A leucine on a loop, flanked by a glycine and an aspartate, lends a hydrophobic patch to a largely polar site on the target, a bacterial 3'-5' exonuclease. The starting design is a 78-residue minibinder. All structures and outcomes described here come from computation, and none has been measured.

Target sequence: MTHPMLRIQPVSDDLYEVSDLEIRAFSSLRIWVYDLEATGLDTTRERVTQIAGLPIEGGKILEEEAFVQLVHPGEGVEISKEVEELTGITLEKLKDAPPFPDAWRDCQAAARGSAFWIGQSVFEFDIPLLETELARHGLPTTLPATLDSVVLATALLGEPEGRWSTSALIQRFQVNIEGLRRHDALDDVKILARILLPMMQIIREDHDDRVFLPPDRPLSIKRHPPVKA

Starting binder sequence: MFIFPQSATDGSDAYIVFLGDDDTFEQAVAEISKRTGKTYTLAGNDDYEVIIEPSGLNYDIDDDYEPFLIIFKKRPRR

That leucine is the target's Leu41. The site also includes a helix bearing Glu82, Glu85 and Leu86, the stretch from Arg163 to Ser167, Arg182 and His183, and a tail running from His224 to Ala229. Each candidate makes one swap in the incumbent, the best design so far, and is compared with it.

## Candidate 1: position 57

Isoleucine goes in place of binder Leu57, a loop residue that rests on the target's His224 and hydrogen-bonds through its backbone to Arg163. The predicted change in binding is an increase, and this candidate becomes the incumbent.

Ile57 keeps both contacts and adds the target's Leu41, which binder Ile16 releases. Binder Asn58 gains a hydrogen bond to the backbone of the target's Trp164. Branching nearer the backbone probably fits this space better.

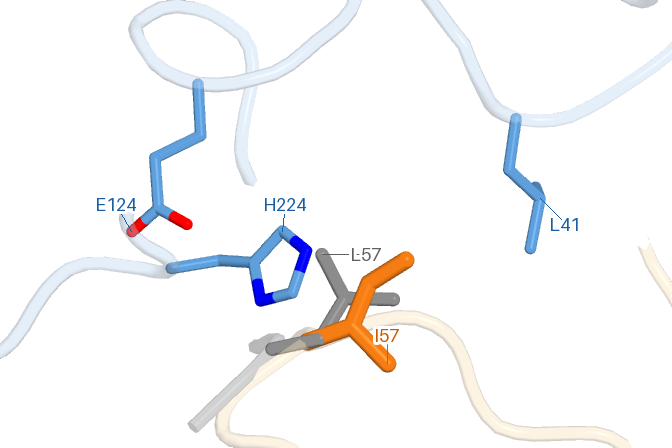
Isoleucine (orange) in place of Leu57 (gray), with target residues Leu41, Glu124 and His224 (blue). Dashes in these pictures mark polar contacts in a single prediction; the text follows the consensus of the predictions, so the two can differ.

## Candidate 2: position 67

Glutamine goes in place of Pro67, which lies in the binder's fourth strand and grazes the target's Arg163. The expected effect on binding is to weaken it, so the swap is dropped.

Gln67 finds no lasting partner, and binder Ile57 loses the target's Leu41. Proline may matter mainly as a rigid support for the preceding loop.

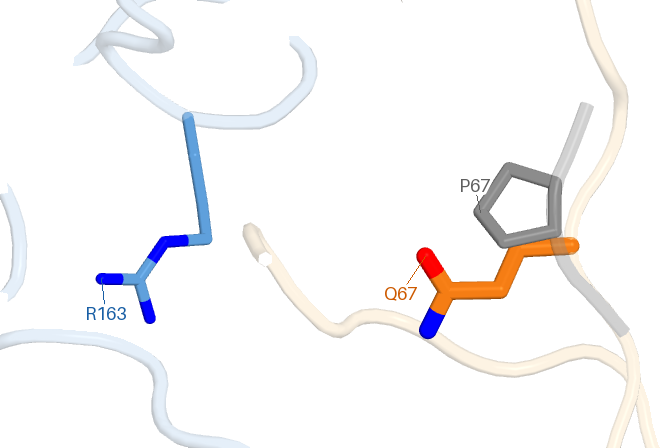
Glutamine in place of Pro67, with target Arg163.

## Candidate 3: position 58

Proline goes in place of binder Asn58, a loop residue that lies against the target's Arg163 and hydrogen-bonds to Ser121 and the Trp164 backbone. Our model suggests that recognition of the target is essentially unaffected, and the incumbent stays.

Pro58 nestles against the target's Ser121 and Glu124, while binder Tyr59 reaches Leu86. The new packing may offset the lost hydrogen bonds.

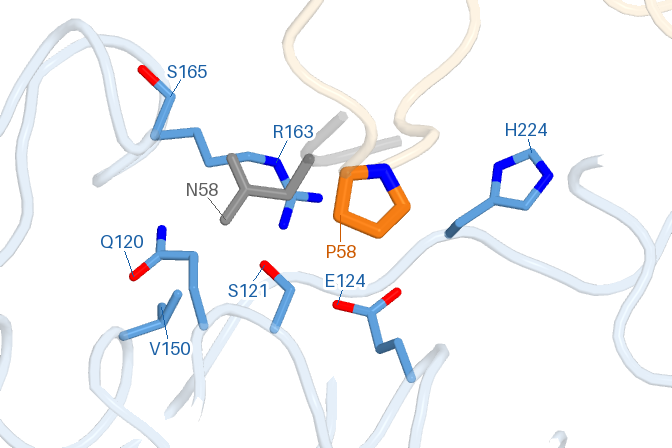
Proline in place of Asn58, with target residues including Ser121, Glu124 and Arg163.

## Candidate 4: position 2

Glycine goes in place of Phe2, in the binder's first strand, whose ring lies across the target's Glu82, Glu85 and Leu86. As a result, predicted affinity decreases, and phenylalanine is retained.

Gly2 only brushes Glu82. The ring probably serves to cover the leucine and the nonpolar stems of the glutamates, which glycine cannot do without a side chain.

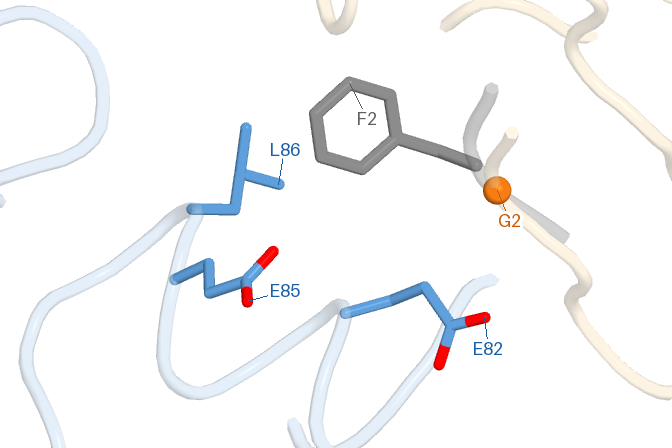
Glycine in place of Phe2, with target Glu82, Glu85 and Leu86.

## Candidate 5: position 10

Tryptophan goes in place of binder Asp10, a loop residue touching the target's terminal Ala229. The computed change in binding is a large decrease, and the swap is discarded.

The variant cannot be placed reliably on the target, so no contacts explain the loss. A bulky ring may be hard to accommodate in this loop.

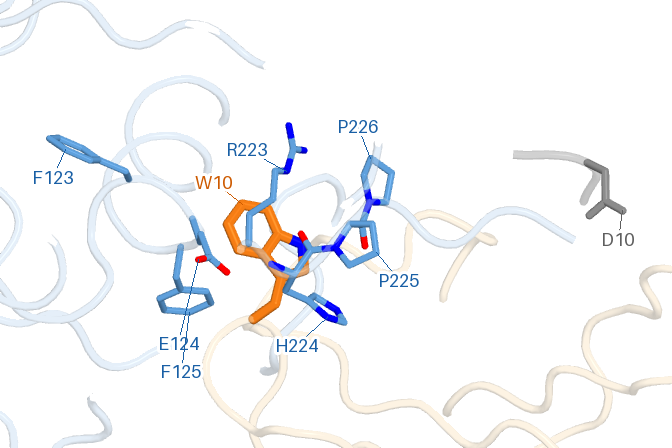
Tryptophan in place of Asp10, laid onto the earlier design's pose, with target Phe123 to Phe125 and Arg223 to Pro226.

## Candidate 6: position 60

Serine goes in place of binder Asp60. This loop residue forms a salt bridge with the target's Arg182, hydrogen-bonds to Ser167, rests on Ser165 and bonds through its backbone to His183. What this does to modelled binding is weaken it greatly, so aspartate remains.

Ser60 makes only glancing contact with the target's Arg163 and His183. A short, neutral hydroxyl presumably cannot replace a carboxylate that both pairs with arginine and accepts several hydrogen bonds.

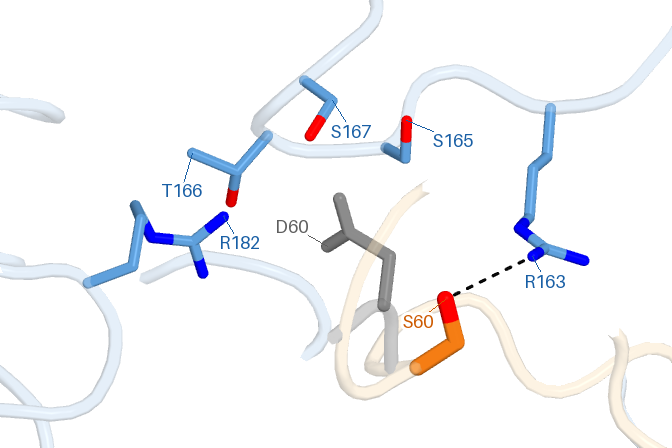
Serine in place of Asp60, with target Arg163, Ser165, Thr166, Ser167 and Arg182.

## Candidate 7: position 57

Arginine goes in place of binder Ile57, which touches the target's Leu41 and His224 and has a backbone hydrogen bond to Arg163. Our model suggests that this hinders recognition, and the incumbent stands.

Arg57 keeps only His224, and binder Tyr59 loses the target's His183. A long, charged side chain seems a poor partner for Leu41.

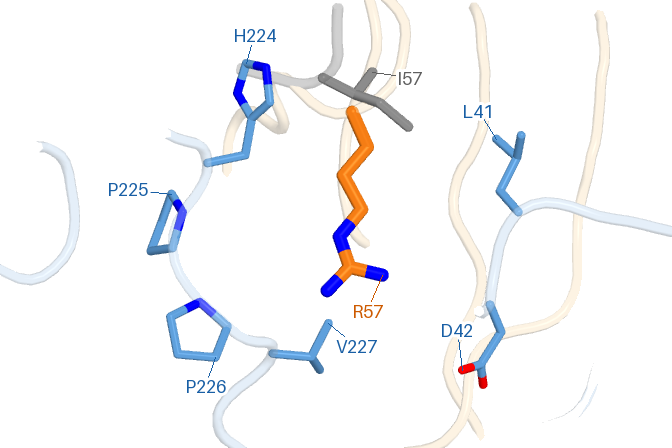
Arginine in place of Ile57, with target residues including Leu41 and His224.

## Candidate 8: position 18

Asparagine goes in place of Phe18, which reaches from the binder's second strand to the target's Leu41. Predicted affinity falls sharply as a result, and the swap is set aside.

Asn18 has no consistent contact with the target, and binder Ala8 and Thr9 both lose Val227. A small amide probably leaves Leu41 less well covered and may loosen the binder's own packing.

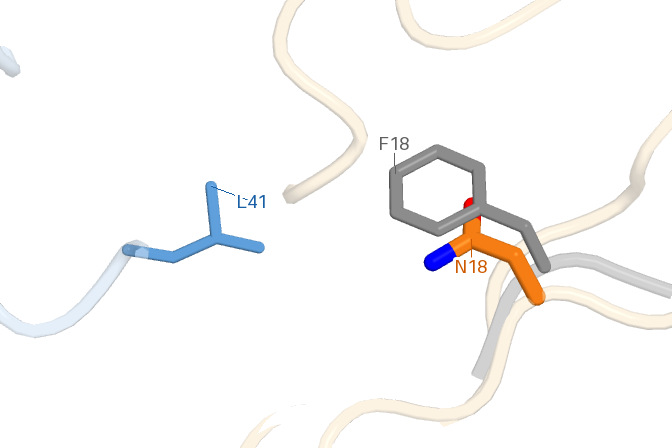
Asparagine in place of Phe18, with target Leu41.

## Candidate 9: position 9

Aspartate goes in place of binder Thr9, a loop residue joined backbone to backbone with the target's Val227 by a hydrogen bond. The predicted change in binding is a gain, making this the new incumbent, with Ile57 and Asp9.

Asp9 preserves that bond, lies against the target's Lys228 and hydrogen-bonds to the Ala229 backbone, although binder Ala8 leaves Val227. The longer hold on the tail likely explains the gain. The lysine's charge may help, but no salt bridge appears.

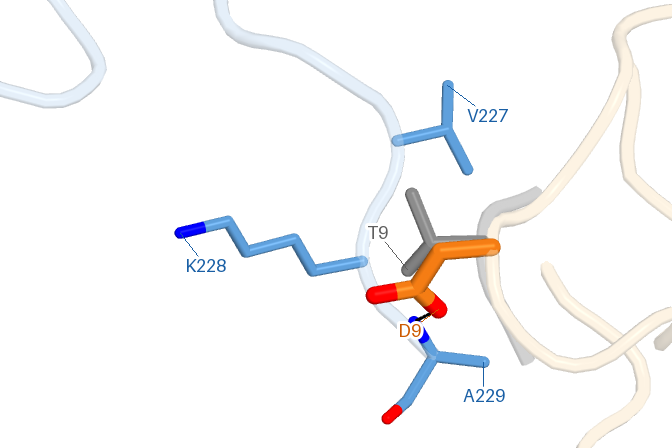
Aspartate in place of Thr9, with target Val227, Lys228 and Ala229.

## Candidate 10: position 4

Methionine goes in place of Phe4, in the binder's first strand, which sits against the target's Leu41 and Glu82. The computed effect on binding is to weaken it severely, so phenylalanine stays.

Met4 retains Leu41 but not Glu82. A flat, rigid ring may span the target's loop and helix better than an aliphatic chain, though the contacts change little for so large a loss.

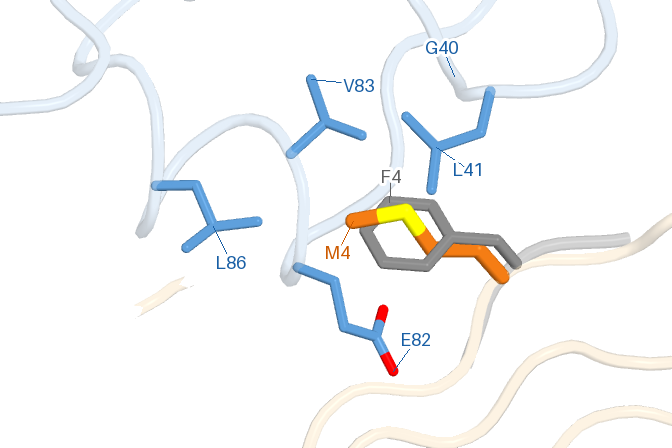
Methionine in place of Phe4, with target residues including Leu41, Glu82 and Leu86.

## Candidate 11: position 56

Glutamine goes in place of binder Gly56, a loop residue whose backbone hydrogen-bonds to the target's Arg163. Our model suggests that recognition is about the same, and the swap is not carried forward.

Gln56 makes the same bond and adds nothing. Because the contact uses the backbone, the side chain seems to matter little.

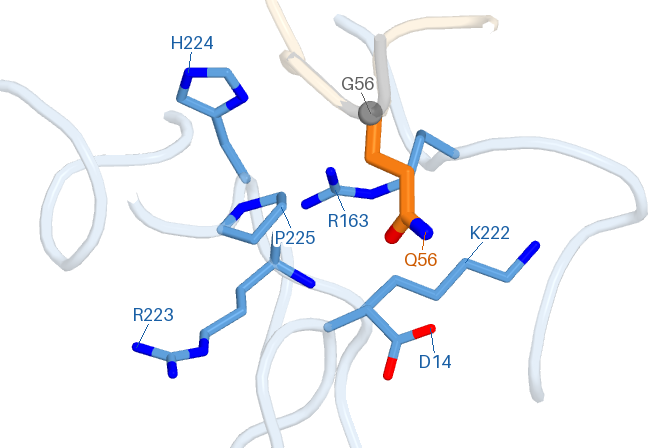
Glutamine in place of Gly56, with target residues including Arg163 and His224.

## Candidate 12: position 2

Valine goes in place of binder Phe2, the ring covering the target's Glu82, Glu85 and Leu86. As a result, affinity is expected to decrease, and the incumbent is kept.

Val2 reaches only Glu82, which binder Ile3 and Phe4 both lose. Taken with the glycine result, this suggests that the position needs a broad side chain.

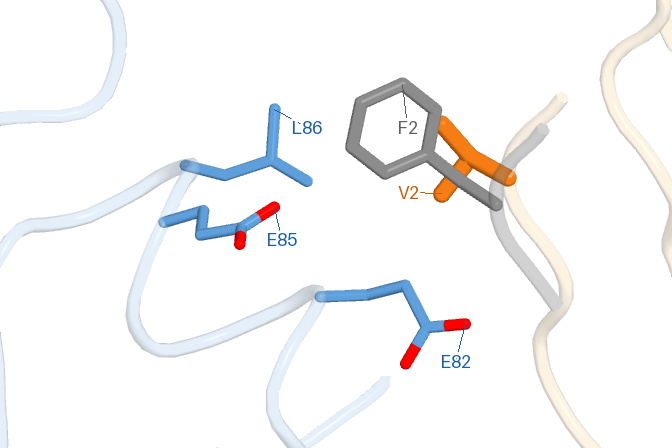
Valine in place of Phe2, with target Glu82, Glu85 and Leu86.

## Candidate 13: position 69

Serine goes in place of Leu69, in the binder's fourth strand, which presses on the target's Val227. The modelled change in binding is a steep decline, and leucine is retained.

Ser69 scarcely reaches Val227, and binder Asn58 and Asp60 lose their contacts with the target's Ser165. A small polar residue probably removes the hydrophobic seat for the tail.

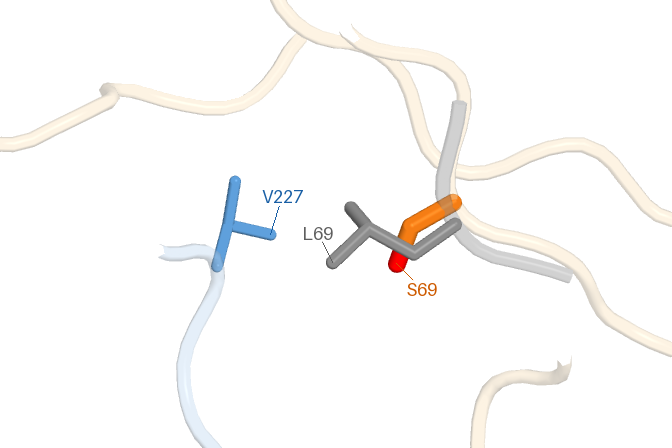
Serine in place of Leu69, with target Val227.

## Candidate 14: position 3

Tryptophan goes in place of Ile3, in the binder's first strand, whose backbone hydrogen-bonds to the target's Glu82. What this does to predicted binding is weaken it greatly, so the swap is dropped.

Trp3 both touches and hydrogen-bonds to Glu82, but binder Phe2 loses the target's Glu85, Gly56 loses Arg163 and Ile57 loses Leu41. The large ring may shift the binder, costing more elsewhere than it gains locally.

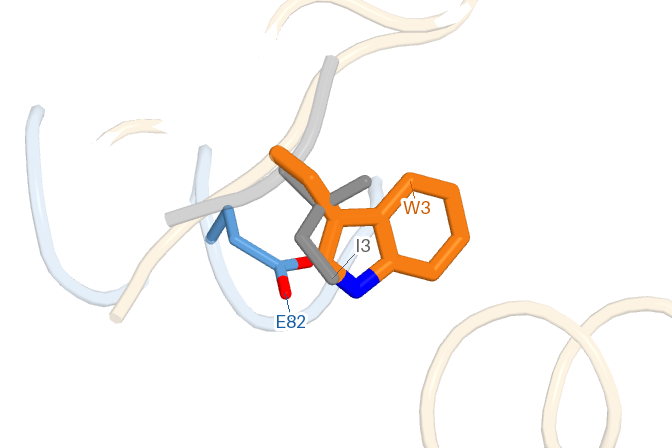
Tryptophan in place of Ile3, with target Glu82.

## Candidate 15: position 4

Leucine goes in place of binder Phe4, which bridges the target's Leu41 and Glu82. Our model suggests that this strongly hinders recognition, and the incumbent stays.

No dependable arrangement of the complex emerges, so there are no contacts to interpret. Since methionine also fares badly, the position appears to need the ring's shape as well as its hydrophobicity.

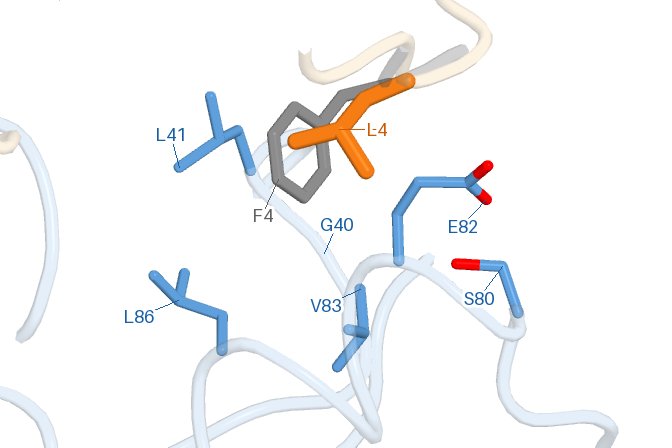
Leucine in place of Phe4, with target residues including Leu41, Glu82 and Leu86.

## Candidate 16: position 57

Proline goes in place of binder Ile57, which in the current incumbent lies against the target's Leu41 and His224. Computed affinity drops steeply as a result, and isoleucine remains.

Pro57 leaves both partners for the target's Arg163. Binder Gly56 and Asn58 lose their hydrogen bonds to Arg163 and Trp164, while new bonds form farther along the loop. Proline's constrained backbone probably reshapes this segment.

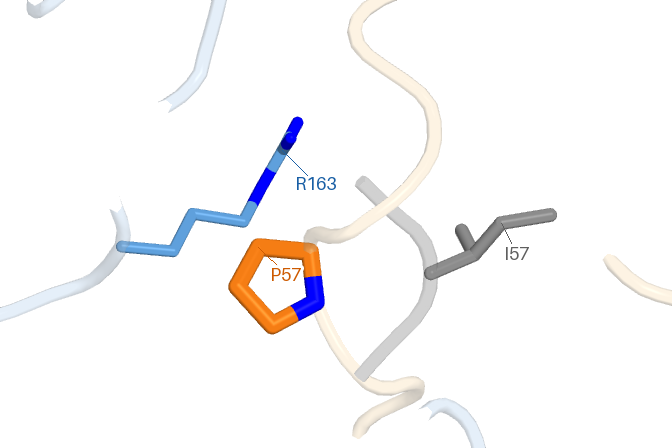
Proline in place of Ile57, with the old binder laid onto the new pose and target Arg163 shown.

## Candidate 17: position 6

Aspartate goes in place of binder Gln6, a loop residue resting on the target's Asp42. The expected change in binding is a large decrease, and the swap is discarded.

Asp6 touches the target's Val227 but brings its negative charge close to Asp42. Binder Ser7 and Asp9 lose their backbone hydrogen bonds to Asp42 and Val227, respectively. Repulsion between the carboxylates likely displaces the loop.

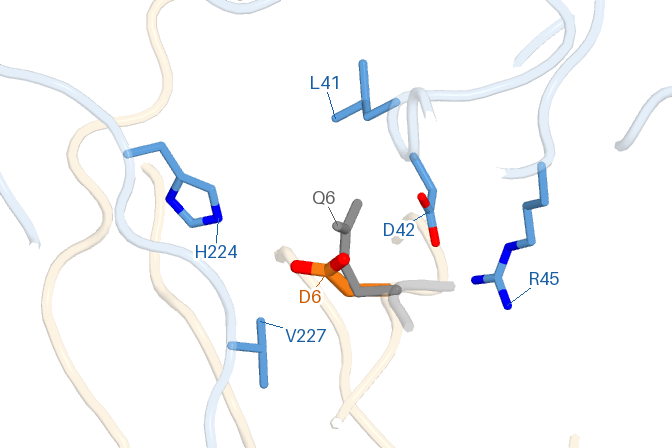
Aspartate in place of Gln6, with target residues including Asp42 and Val227.

## Candidate 18: position 6

Methionine goes in place of binder Gln6, again changing the residue that rests on the target's Asp42. The predicted effect on binding is to strengthen it, and this candidate becomes the incumbent.

Met6 keeps Asp42 and adds the target's Leu41 and Val227. A flexible, uncharged side chain can plausibly link these hydrophobic residues without the repulsion that aspartate introduces.

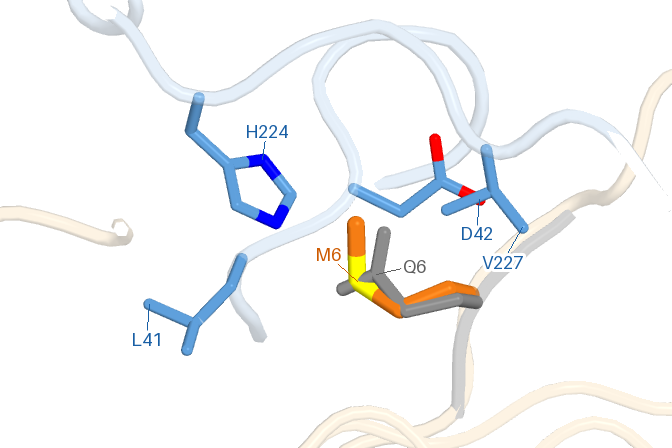
Methionine in place of Gln6, with target Leu41, Asp42, His224 and Val227.

## The resulting design

The best design overall is candidate 18, with methionine in place of Gln6, aspartate in place of Thr9 and isoleucine in place of Leu57. It is predicted to bind far better than the starting design, and its interface is modelled with confidence.

Final binder sequence: MFIFPMSADDGSDAYIVFLGDDDTFEQAVAEISKRTGKTYTLAGNDDYEVIIEPSGINYDIDDDYEPFLIIFKKRPRR

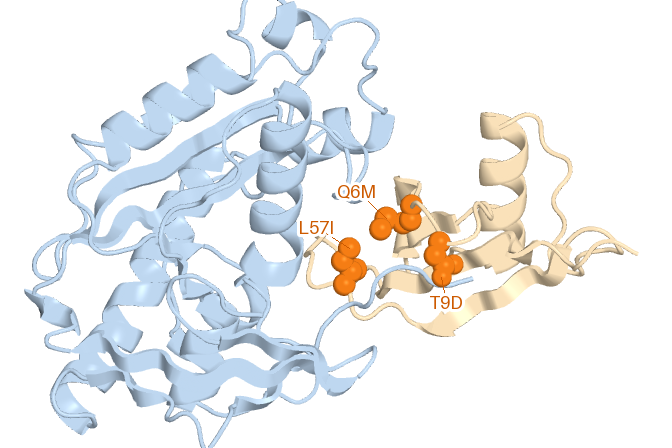
The final complex, with the target in pale blue, the binder in pale orange and the side chains that differ from the start as orange spheres.

## What the predictions favor

The predictions favor hydrophobic cover for the target's Leu41, supplied by binder Phe4, Met6, Phe18, Ile57 and Tyr59. They prefer phenylalanine at binder positions 4 and 18, and also at position 2, where it spreads over the target's helix. Position 6 is best served by a long, neutral chain, and position 57 by a branched aliphatic one.

At the target's tail, they favor binder Leu69 against Val227 and Asp9 alongside Lys228 and Ala229. Binder position 60 calls for a carboxylate to engage the target's Arg182 and Ser167. Binder positions 56 and 58 each tolerate the one alternative tried.

The binder changes to avoid, on these predictions, are a negative charge at position 6 beside the target's Asp42, smaller or nonaromatic substitutes for these phenylalanines, serine at 60 or 69, tryptophan at 3 or 10, arginine or proline at 57, and glutamine in place of Pro67.